Designing a minibinder against BamE

The target was outer membrane protein assembly factor BamE, from Rhodocyclales.

Target sequence: MNRFMRLICTLASLLGIAGCDVVNMQEIKPGVTTGYEVRDRMGAPNTEWRNADGTVTWEYSRQPEGVECFMITIGSDNVVKAVEQVITPANMARIQPGWTKEQVRRLLGKQRSVETFRLKNEEVWDWKIPTEQDLASYFNVHFDINGVVLRTSKSHKVGP

Starting binder sequence: MPRLSPRGRRAYDLYQRLRREGRATYLTLYTDSDGSDDDVLPYFYDADGTISDFEEVIEEIEQ

Structure prediction before any mutation:
């Protein structure tokens, strides 16, 4: 395990409930693991989503410090149906102009921050993503004043 | 450091000056998800995280 990965795991452990997500994701098995075991391993989700098919999705966002968000779907039988790390290029590419804030929140989970671009009358949500080209990197969704997606962008932080 | 467009390079050069002058601590460069640099918007943050006035900065980097 490289030094950088150990630092990430140590920082997550200092938060207490984030634990070692790599180990937990390996041990949570769709069709086998119960919701009780998910709660034992990961604690309470930051958000719970009710789905039209009667399932419930538990959101475990590692924003703002981390780059992941885990969505764990629990069937009505209290058995895990799906486990996903949702902050991915495939999911980010699904966001289209016309989407609502709720659709974006359900797709990517809790954002890292909210900024207002006063001169453009836009609200911008960002999510931390894995470092690109040695820079802290973010995926952004720009909303108009009605909370409707205008476009997406990436941003990179230069400096400390 | 990624390869920068001309606008991105001007923003980076401006940031370096402002940092040396103590007027900025970091720069955030926004690009469209399709990789276009036409809408690059640098945001300069001072030591306490206050955002600098971008309109005057944008005009400088567009020249």
């Amino acid at each position: 395990m490289n030094r950088f990965m150990r630092l990430i795991c140590t920082l997550a452990s200092l938060l207490g409930i984030a634990g070692c997500d790599v180990v937990n994701m390996q041990e949570i098995k769709p069709g086998v693991t119960t919701g009780y075991e998910v709660r034992d391993r990961m604690g309470a989700p930051n958000t719970e989503w009710r789905n039209a098919d009667g399932t419930v999705t538990w959101e475990y966002s590692r924003q703002p410090e981390g780059v992941e968000c885990f969505m764990i779907t629990i069937g009505s039988d209290n058995v895990v149906k799906a486990v996903e790390q949702v902050i991915t290029p495939a999911n980010m590419a699904r966001i289209q102009p016309g989407w609502t804030k709720e659709q974006v929140r359900r797709l990517l989970g809790k954002q890292r921050s909210v900024e207002t671009f006063r001169l453009k009358n836009e609200e911008v949500w960002d999510w931390k993503i894995p470092t690109e080209q040695d820079l802290a990197s973010y995926f952004n969704v720009h909303f108009d004043i009605n909370g409707v997606v205008l476009r997406t962008s990436k941003s990179h932080k230069v400096g400390p | 450091m990624p390869r920068l467009s001309p606008r991105g390079r001007r923003a980076y050069d401006l940031y370096q000056r402002l940092r040396r002058e103590g007027r900025a601590t970091y720069l955030t460069l926004y690009t469209d998800s399709d990789g276009s640099d036409d809408d690059v918007l640098p945001y300069f943050y001072d030591a306490d995280g206050t955002i600098s006035d971008f309109e005057e900065v944008i005009e400088e980097i567009e020249q």

All structures and binding outcomes described here were predicted by computation, and none was measured in an experiment.

The first candidate gave the binder L27H, D32T and I51Q, and was predicted to bind worse than the starting design. Binder Leu27 had formed a backbone hydrogen bond with target Val158 and rested against it. Binder Asp32 had only grazed target Arg151, Thr152 and Ser153, as binder Ile51 had target Glu115. The mutant could not be placed reliably on the target, and no one mutation could be blamed. The starting design remained the current lead.

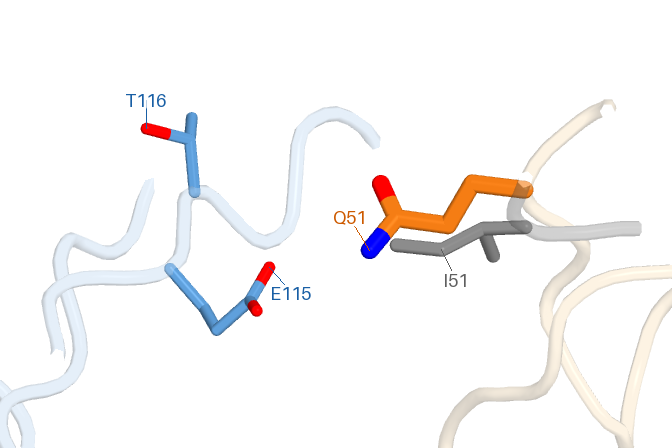
I51Q, laid onto the starting design's pose, with the old side chain in gray, the new one in orange and target Glu115 and Thr116 in blue. The close-ups each come from a single predicted structure, whose polar contacts are dashed; a bond that most other predictions lack is treated as absent in the text.

Given L29K, the next candidate was expected to fall short of the current lead in binding. Binder Leu29, in the first strand, had paired its backbone with target His156, whereas the lysine variant had no dependable binding position. Lysine can make the same backbone bond, so the cause probably lay in the side chain, with leucine perhaps helping to hold the strand in shape.

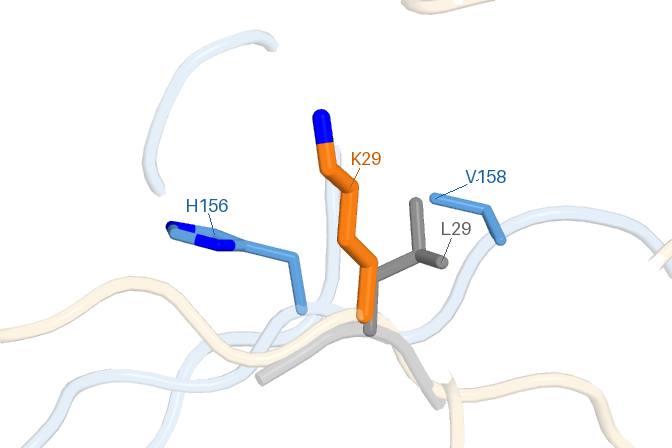
L29K beside target His156 and Val158.

When L27D was introduced into the current lead, predicted binding declined. Leucine had supplied both a backbone bond and nonpolar contact to target Val158, and with aspartate the arrangement of the complex became uncertain. A short, charged side chain is costly to remove from water and was probably a poor partner for valine.

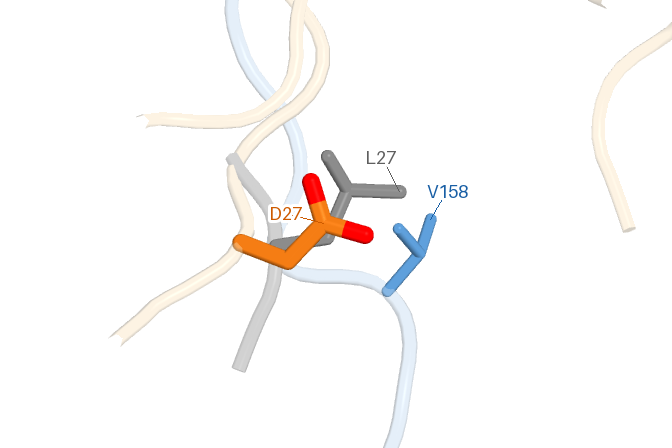
L27D beside target Val158.

Once L4F was in the sequence, computed affinity was much higher. Binder Leu4, in a loop near the amino terminus, had made no lasting contact, but phenylalanine lay against target Val158, as did binder Tyr12, Tyr15 and Leu27. The larger ring plausibly completed a hydrophobic cluster around that valine. Elsewhere, binder Arg3 gained a backbone hydrogen bond to target Gln133, and binder Tyr45 a hydrogen bond to target Glu115, while binder Pro2 and Glu55 lost their respective contacts with target Gln133 and Leu119. This candidate became the current lead.

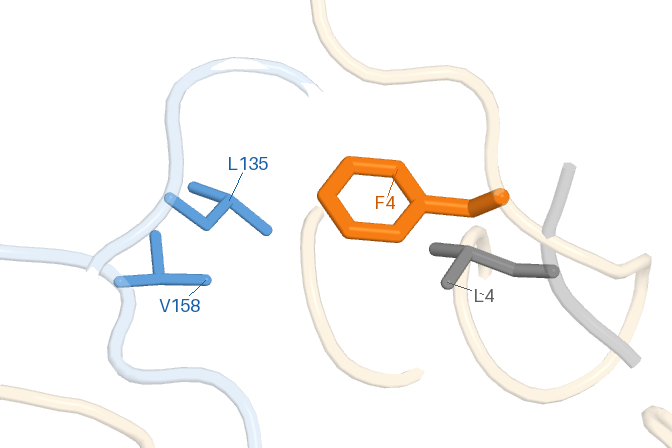
L4F with target Leu135 and Val158.

The predicted effect of Y30S was strongly unfavorable for binding. From the first strand, binder Tyr30 had spread its ring across target Phe117, Asn140 and Ser155. The serine variant yielded no trustworthy complex, which suggested that a small side chain, even one with a hydroxyl group, could not replace that broad surface.

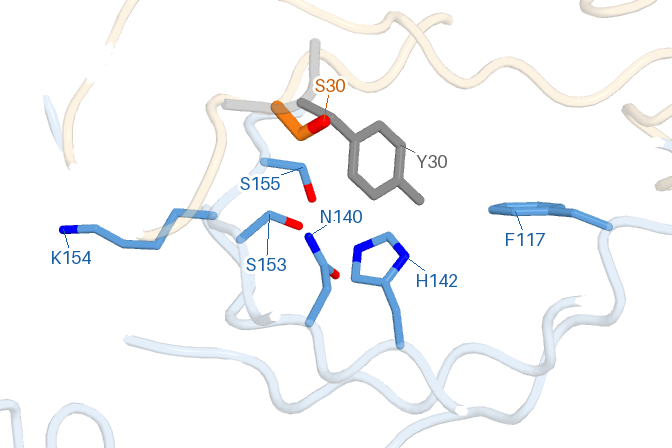
Y30S with target residues including Phe117, Asn140 and Ser155.

A binder given Y26R was predicted to bind the target far worse. Binder Tyr26, also in the first strand, had leaned on target Lys157. Arginine kept that contact and added a salt bridge to target Glu115, but brought its positive charge close to the lysine's. Repulsion may have outweighed the new attraction, a reminder to judge a salt bridge together with the charges around it.

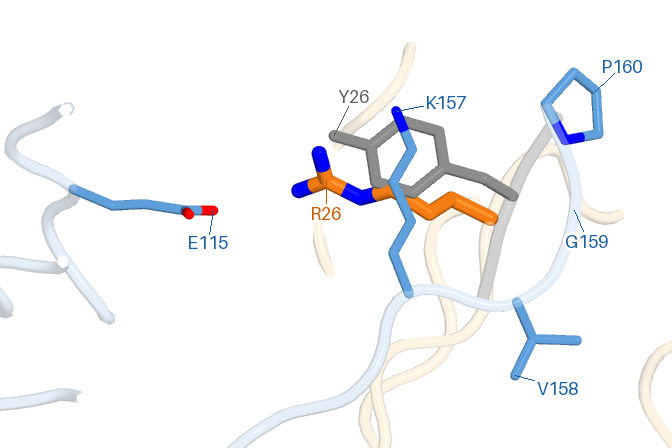
Y26R with target residues including Glu115 and Lys157.

With P2R, L29F and Y30F together, the candidate was expected to fall well short of the current lead. Binder Pro2 had touched target Leu135 from its loop, binder Leu29 had paired with target His156, and binder Tyr30 had covered the patch around target Phe117. No reliable placement emerged for the mutant, so the contacts could not show which mutation did the damage.

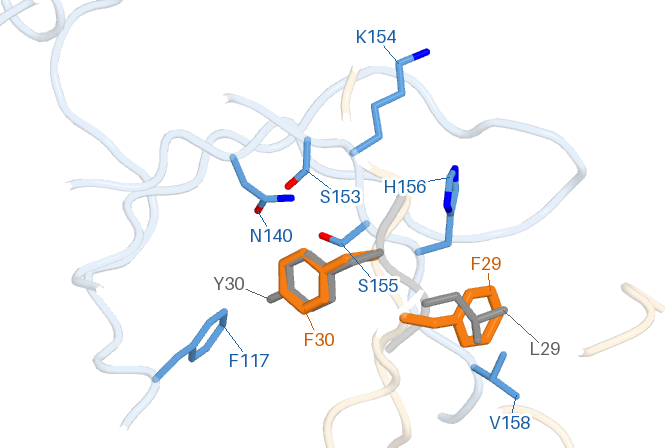
Y30F and L29F with target residues including Phe117, Asn140, Ser155 and His156.

When A11L, D32S and E62L entered the current lead, modelled binding dropped sharply. Binder Ala11 and Glu62, in the first and second helices, had no persistent target contact, while binder Asp32 formed a salt bridge with target Arg151 in this lead. The mutant's position on the target was unresolved. Removing the charge pair was a plausible cause, although the helix mutations could also have disturbed the binder.

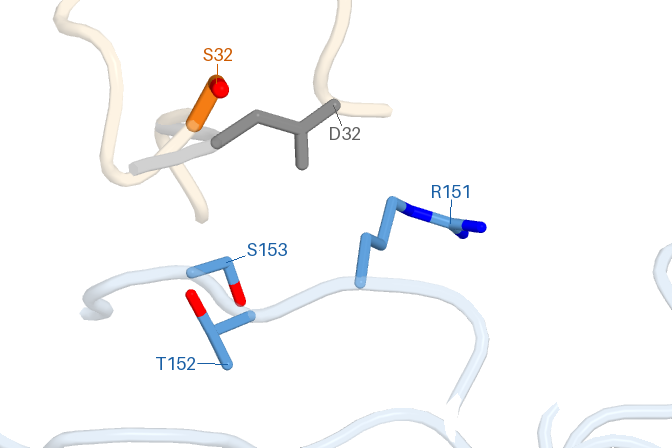
D32S with target Arg151, Thr152 and Ser153.

With L27F in the sequence, predicted affinity was much lower. Like leucine, phenylalanine made the backbone bond to target Val158 and sat against it, so the contacts did not explain the loss. Taken with the aspartate result, this suggested that binder position 27 needed leucine's size and shape as well as its nonpolar character.

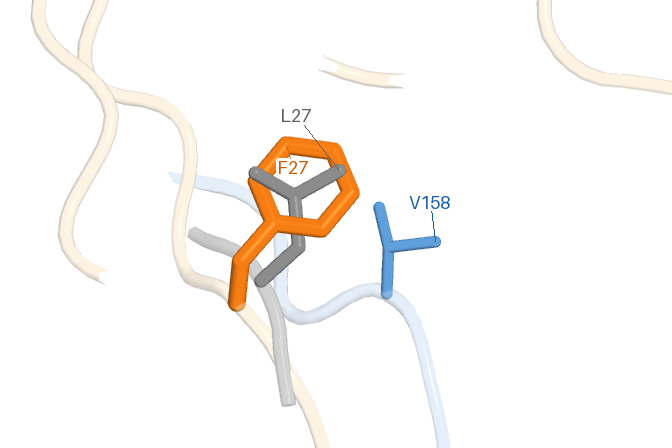
L27F beside target Val158.

The computed effect of T28V was favorable for binding. Binder Thr28, in the first strand, had only brushed target Ser155 and His156, and valine did likewise while also skimming target Lys157. Such light contacts explained little. Valine has nearly the shape of threonine, lacks its hydroxyl and suits a strand well, so it may have steadied this segment without adding bulk. The mutation joined L4F in the current lead.

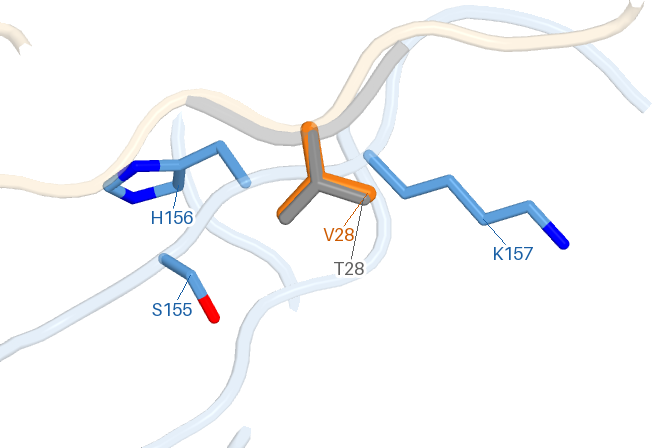
T28V with target Ser155, His156 and Lys157.

Given D32S alone, the binder was predicted to bind worse. The salt bridge from binder Asp32 to target Arg151 disappeared, and serine made only a glancing contact with target Ser153. Separated from the earlier helix mutations, this result supported the inference that a negative charge at this end of the strand was useful.

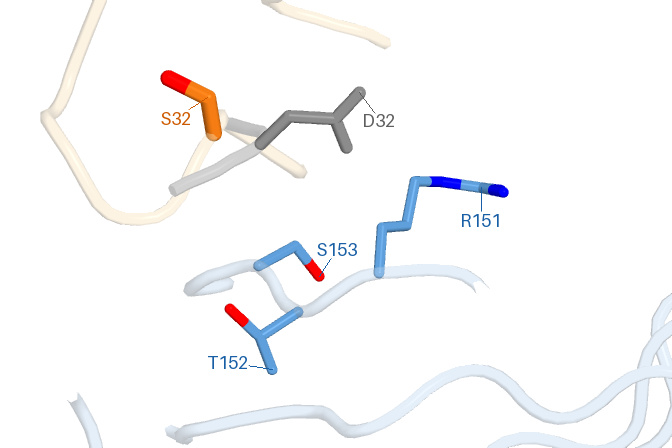
D32S beside target Arg151, Thr152 and Ser153.

The candidate carrying only Y30F was expected to roughly equal the current lead in binding. Phenylalanine kept tyrosine's contacts with target Phe117, Asn140 and Ser155 and added target His142, while binder Ser33 lost a hydrogen bond to the backbone of target Ser153. The ring therefore seemed to matter more than the hydroxyl, and Y30F alone was unlikely to explain the earlier loss alongside P2R and L29F. The lead kept tyrosine.

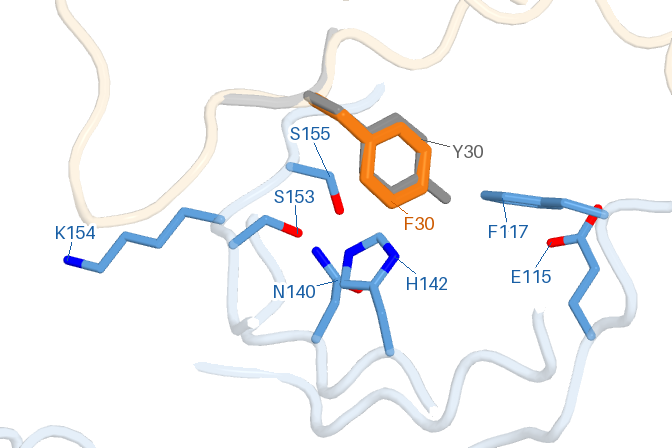
Y30F with target residues including Phe117, Asn140, His142 and Ser155.

When V28L was introduced, predicted binding declined. Binder Val28 had been in only faint contact with the target strand, whereas leucine pressed against target Tyr138 and Lys157. More contact was thus no guarantee of improvement. Valine branches at the beta carbon and favors strands more than leucine does, and that compact shape may have been worth more than the extra reach.

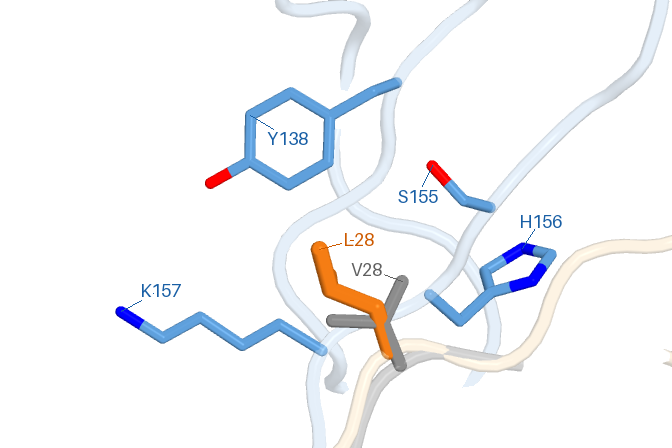
V28L with target Tyr138, Ser155, His156 and Lys157.

Once L27Q was in place, expected affinity was far lower. Leucine's close fit with target Val158 gave way to a complex that could not be modelled with confidence. Glutamine is uncharged, so charge alone could not account for the sensitivity of binder position 27. Acidic, aromatic and neutral polar replacements had all lost ground, pointing to a need for a well-fitted aliphatic side chain.

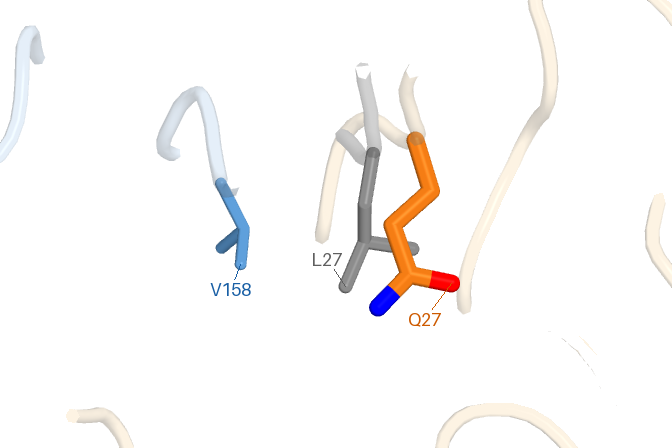
L27Q beside target Val158.

Y30H was computed to be unfavorable for binding. Histidine made a hydrogen bond to target Ser153 and still met target Ser155, but gave up tyrosine's contacts with target Phe117 and Asn140. Binder Ser33 also lost its bond to the backbone of target Ser153. The smaller, more polar ring apparently covered too little of the patch that tyrosine and phenylalanine both spanned.

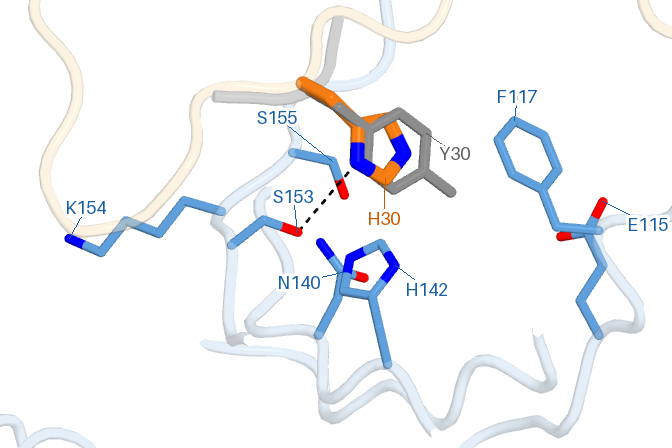
Y30H with target residues including Phe117, Asn140, Ser153 and Ser155.

A binder given R10E, T25V and E56Q was predicted to bind the target better. Binder position 10, in the first helix, had no stable target contact before or after. Binder Val25, in the first strand, grazed target Gly159 and Pro160 as threonine had, and binder Gln56, in the second helix, newly brushed target Leu119. Elsewhere, binder Tyr30 gained contact with target His142, and binder Tyr43 with target Leu119. The benefit may have come indirectly from how the binder was seated, and no single mutation could be credited. All three were carried into the current lead.

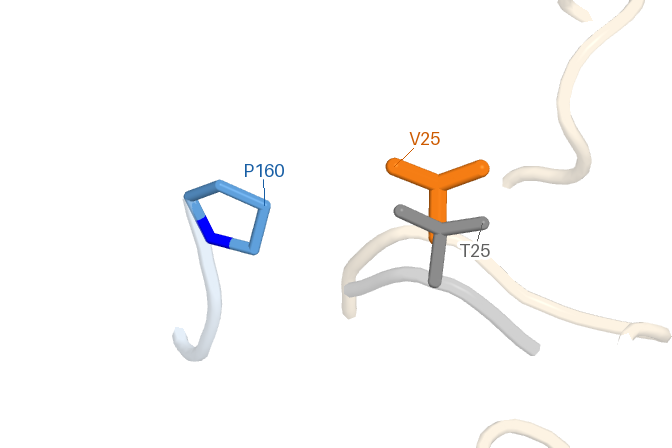
T25V beside target Pro160.

Given L29A, the candidate was expected to fall far below the current lead in binding. Binder Leu29 had paired its backbone with target His156, and the alanine variant found no convincing position on the target. As with lysine, the backbone bonding groups were still present. This strengthened the inference that leucine's side chain supported the structure presenting the strand.

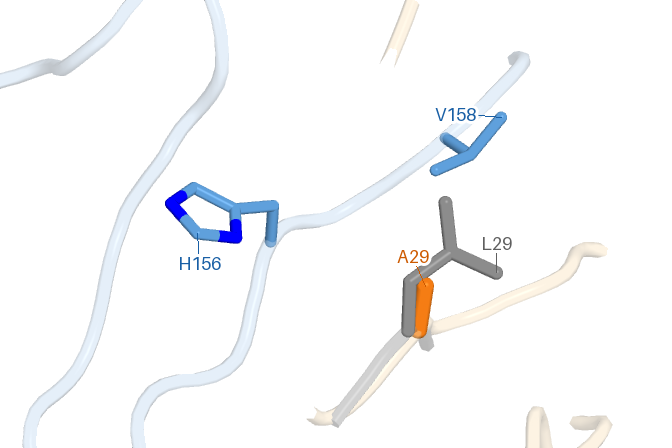
L29A beside target His156 and Val158.

When Y26S, T31Q and D53T were introduced, predicted binding held about steady. Binder Ser26 traded tyrosine's contacts with target Lys157 and Gly159 for a hydrogen bond to the backbone of target Pro160. Binder Gln31 kept the strand's backbone pairing with target Lys154, and binder loop position 53 still only skimmed target Leu119. Binder Arg19 and Ile51 gained contacts with target Pro160 and Leu119 respectively, while binder Tyr30 lost target Phe117. Gains and losses may have cancelled, and the mutations were not kept.

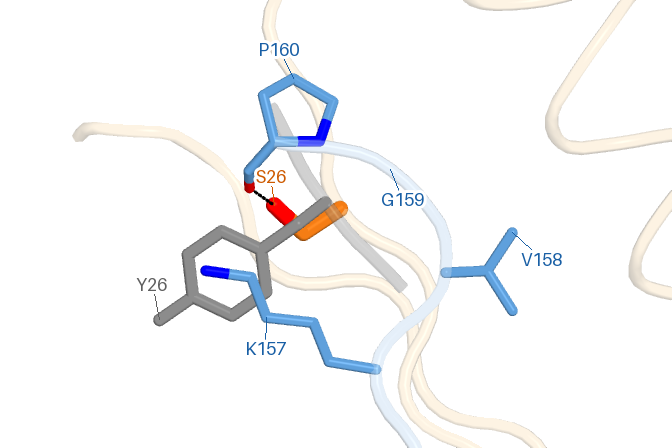
Y26S with target Lys157, Val158, Gly159 and Pro160.

With R3Q in the sequence, computed affinity was essentially unchanged. Binder Arg3, in the amino-terminal loop, had made a backbone hydrogen bond to target Gln133, and glutamine preserved it. The side chain's charge seemed to contribute little, and the current lead kept arginine.

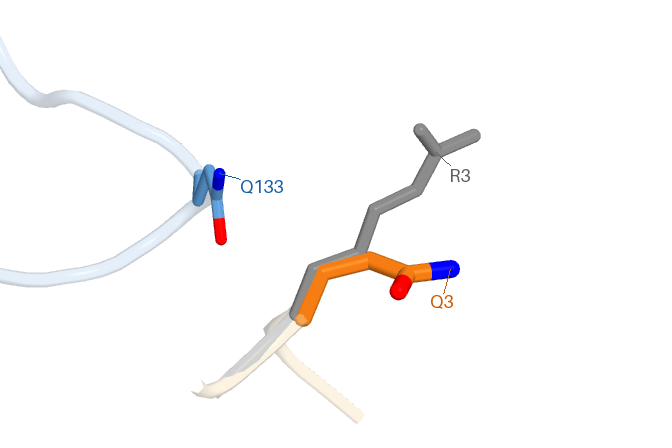
R3Q beside target Gln133.

The best design overall carried L4F, R10E, T25V, T28V and E56Q. It was predicted to bind far better than the starting design, and its interface was modelled with confidence.

Final binder sequence: MPRFSPRGREAYDLYQRLRREGRAVYLVLYTDSDGSDDDVLPYFYDADGTISDFEQVIEEIEQ

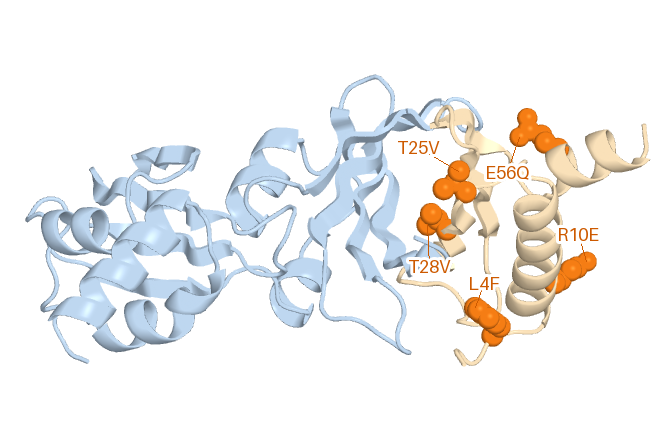
The whole final complex, with the target in pale blue, the binder in pale orange and the side chains that differ from the start as orange spheres.

Against this target, the predictions favored a binder strand paired along the target's own, with backbone bonds from binder Leu27, Leu29, Thr31 and the adjoining Ser33 to target Val158, His156, Lys154 and Thr152 respectively. Side chains mattered even within this backbone pairing. Leucine was preferred at binder positions 27 and 29, and compact valine over threonine or leucine at 28.

Around that strand, the predictions favored enclosing target Val158 with binder Phe4, Tyr12, Tyr15 and Leu27, the ring at position 4 giving the largest single gain. They also favored tyrosine or phenylalanine at binder position 30, facing target Phe117 and Asn140, and aspartate at binder position 32, opposite target Arg151. Binder Tyr43 and Ile51 added cover for target Phe117, and binder Tyr45 bonded to target Glu115, though none was tested alone.

The changes to avoid in the binder, according to the predictions, were polar or aromatic residues at position 27, lysine or alanine at 29, smaller polar residues at 30, loss of the negative charge at 32, and arginine at 26 beside target Lys157.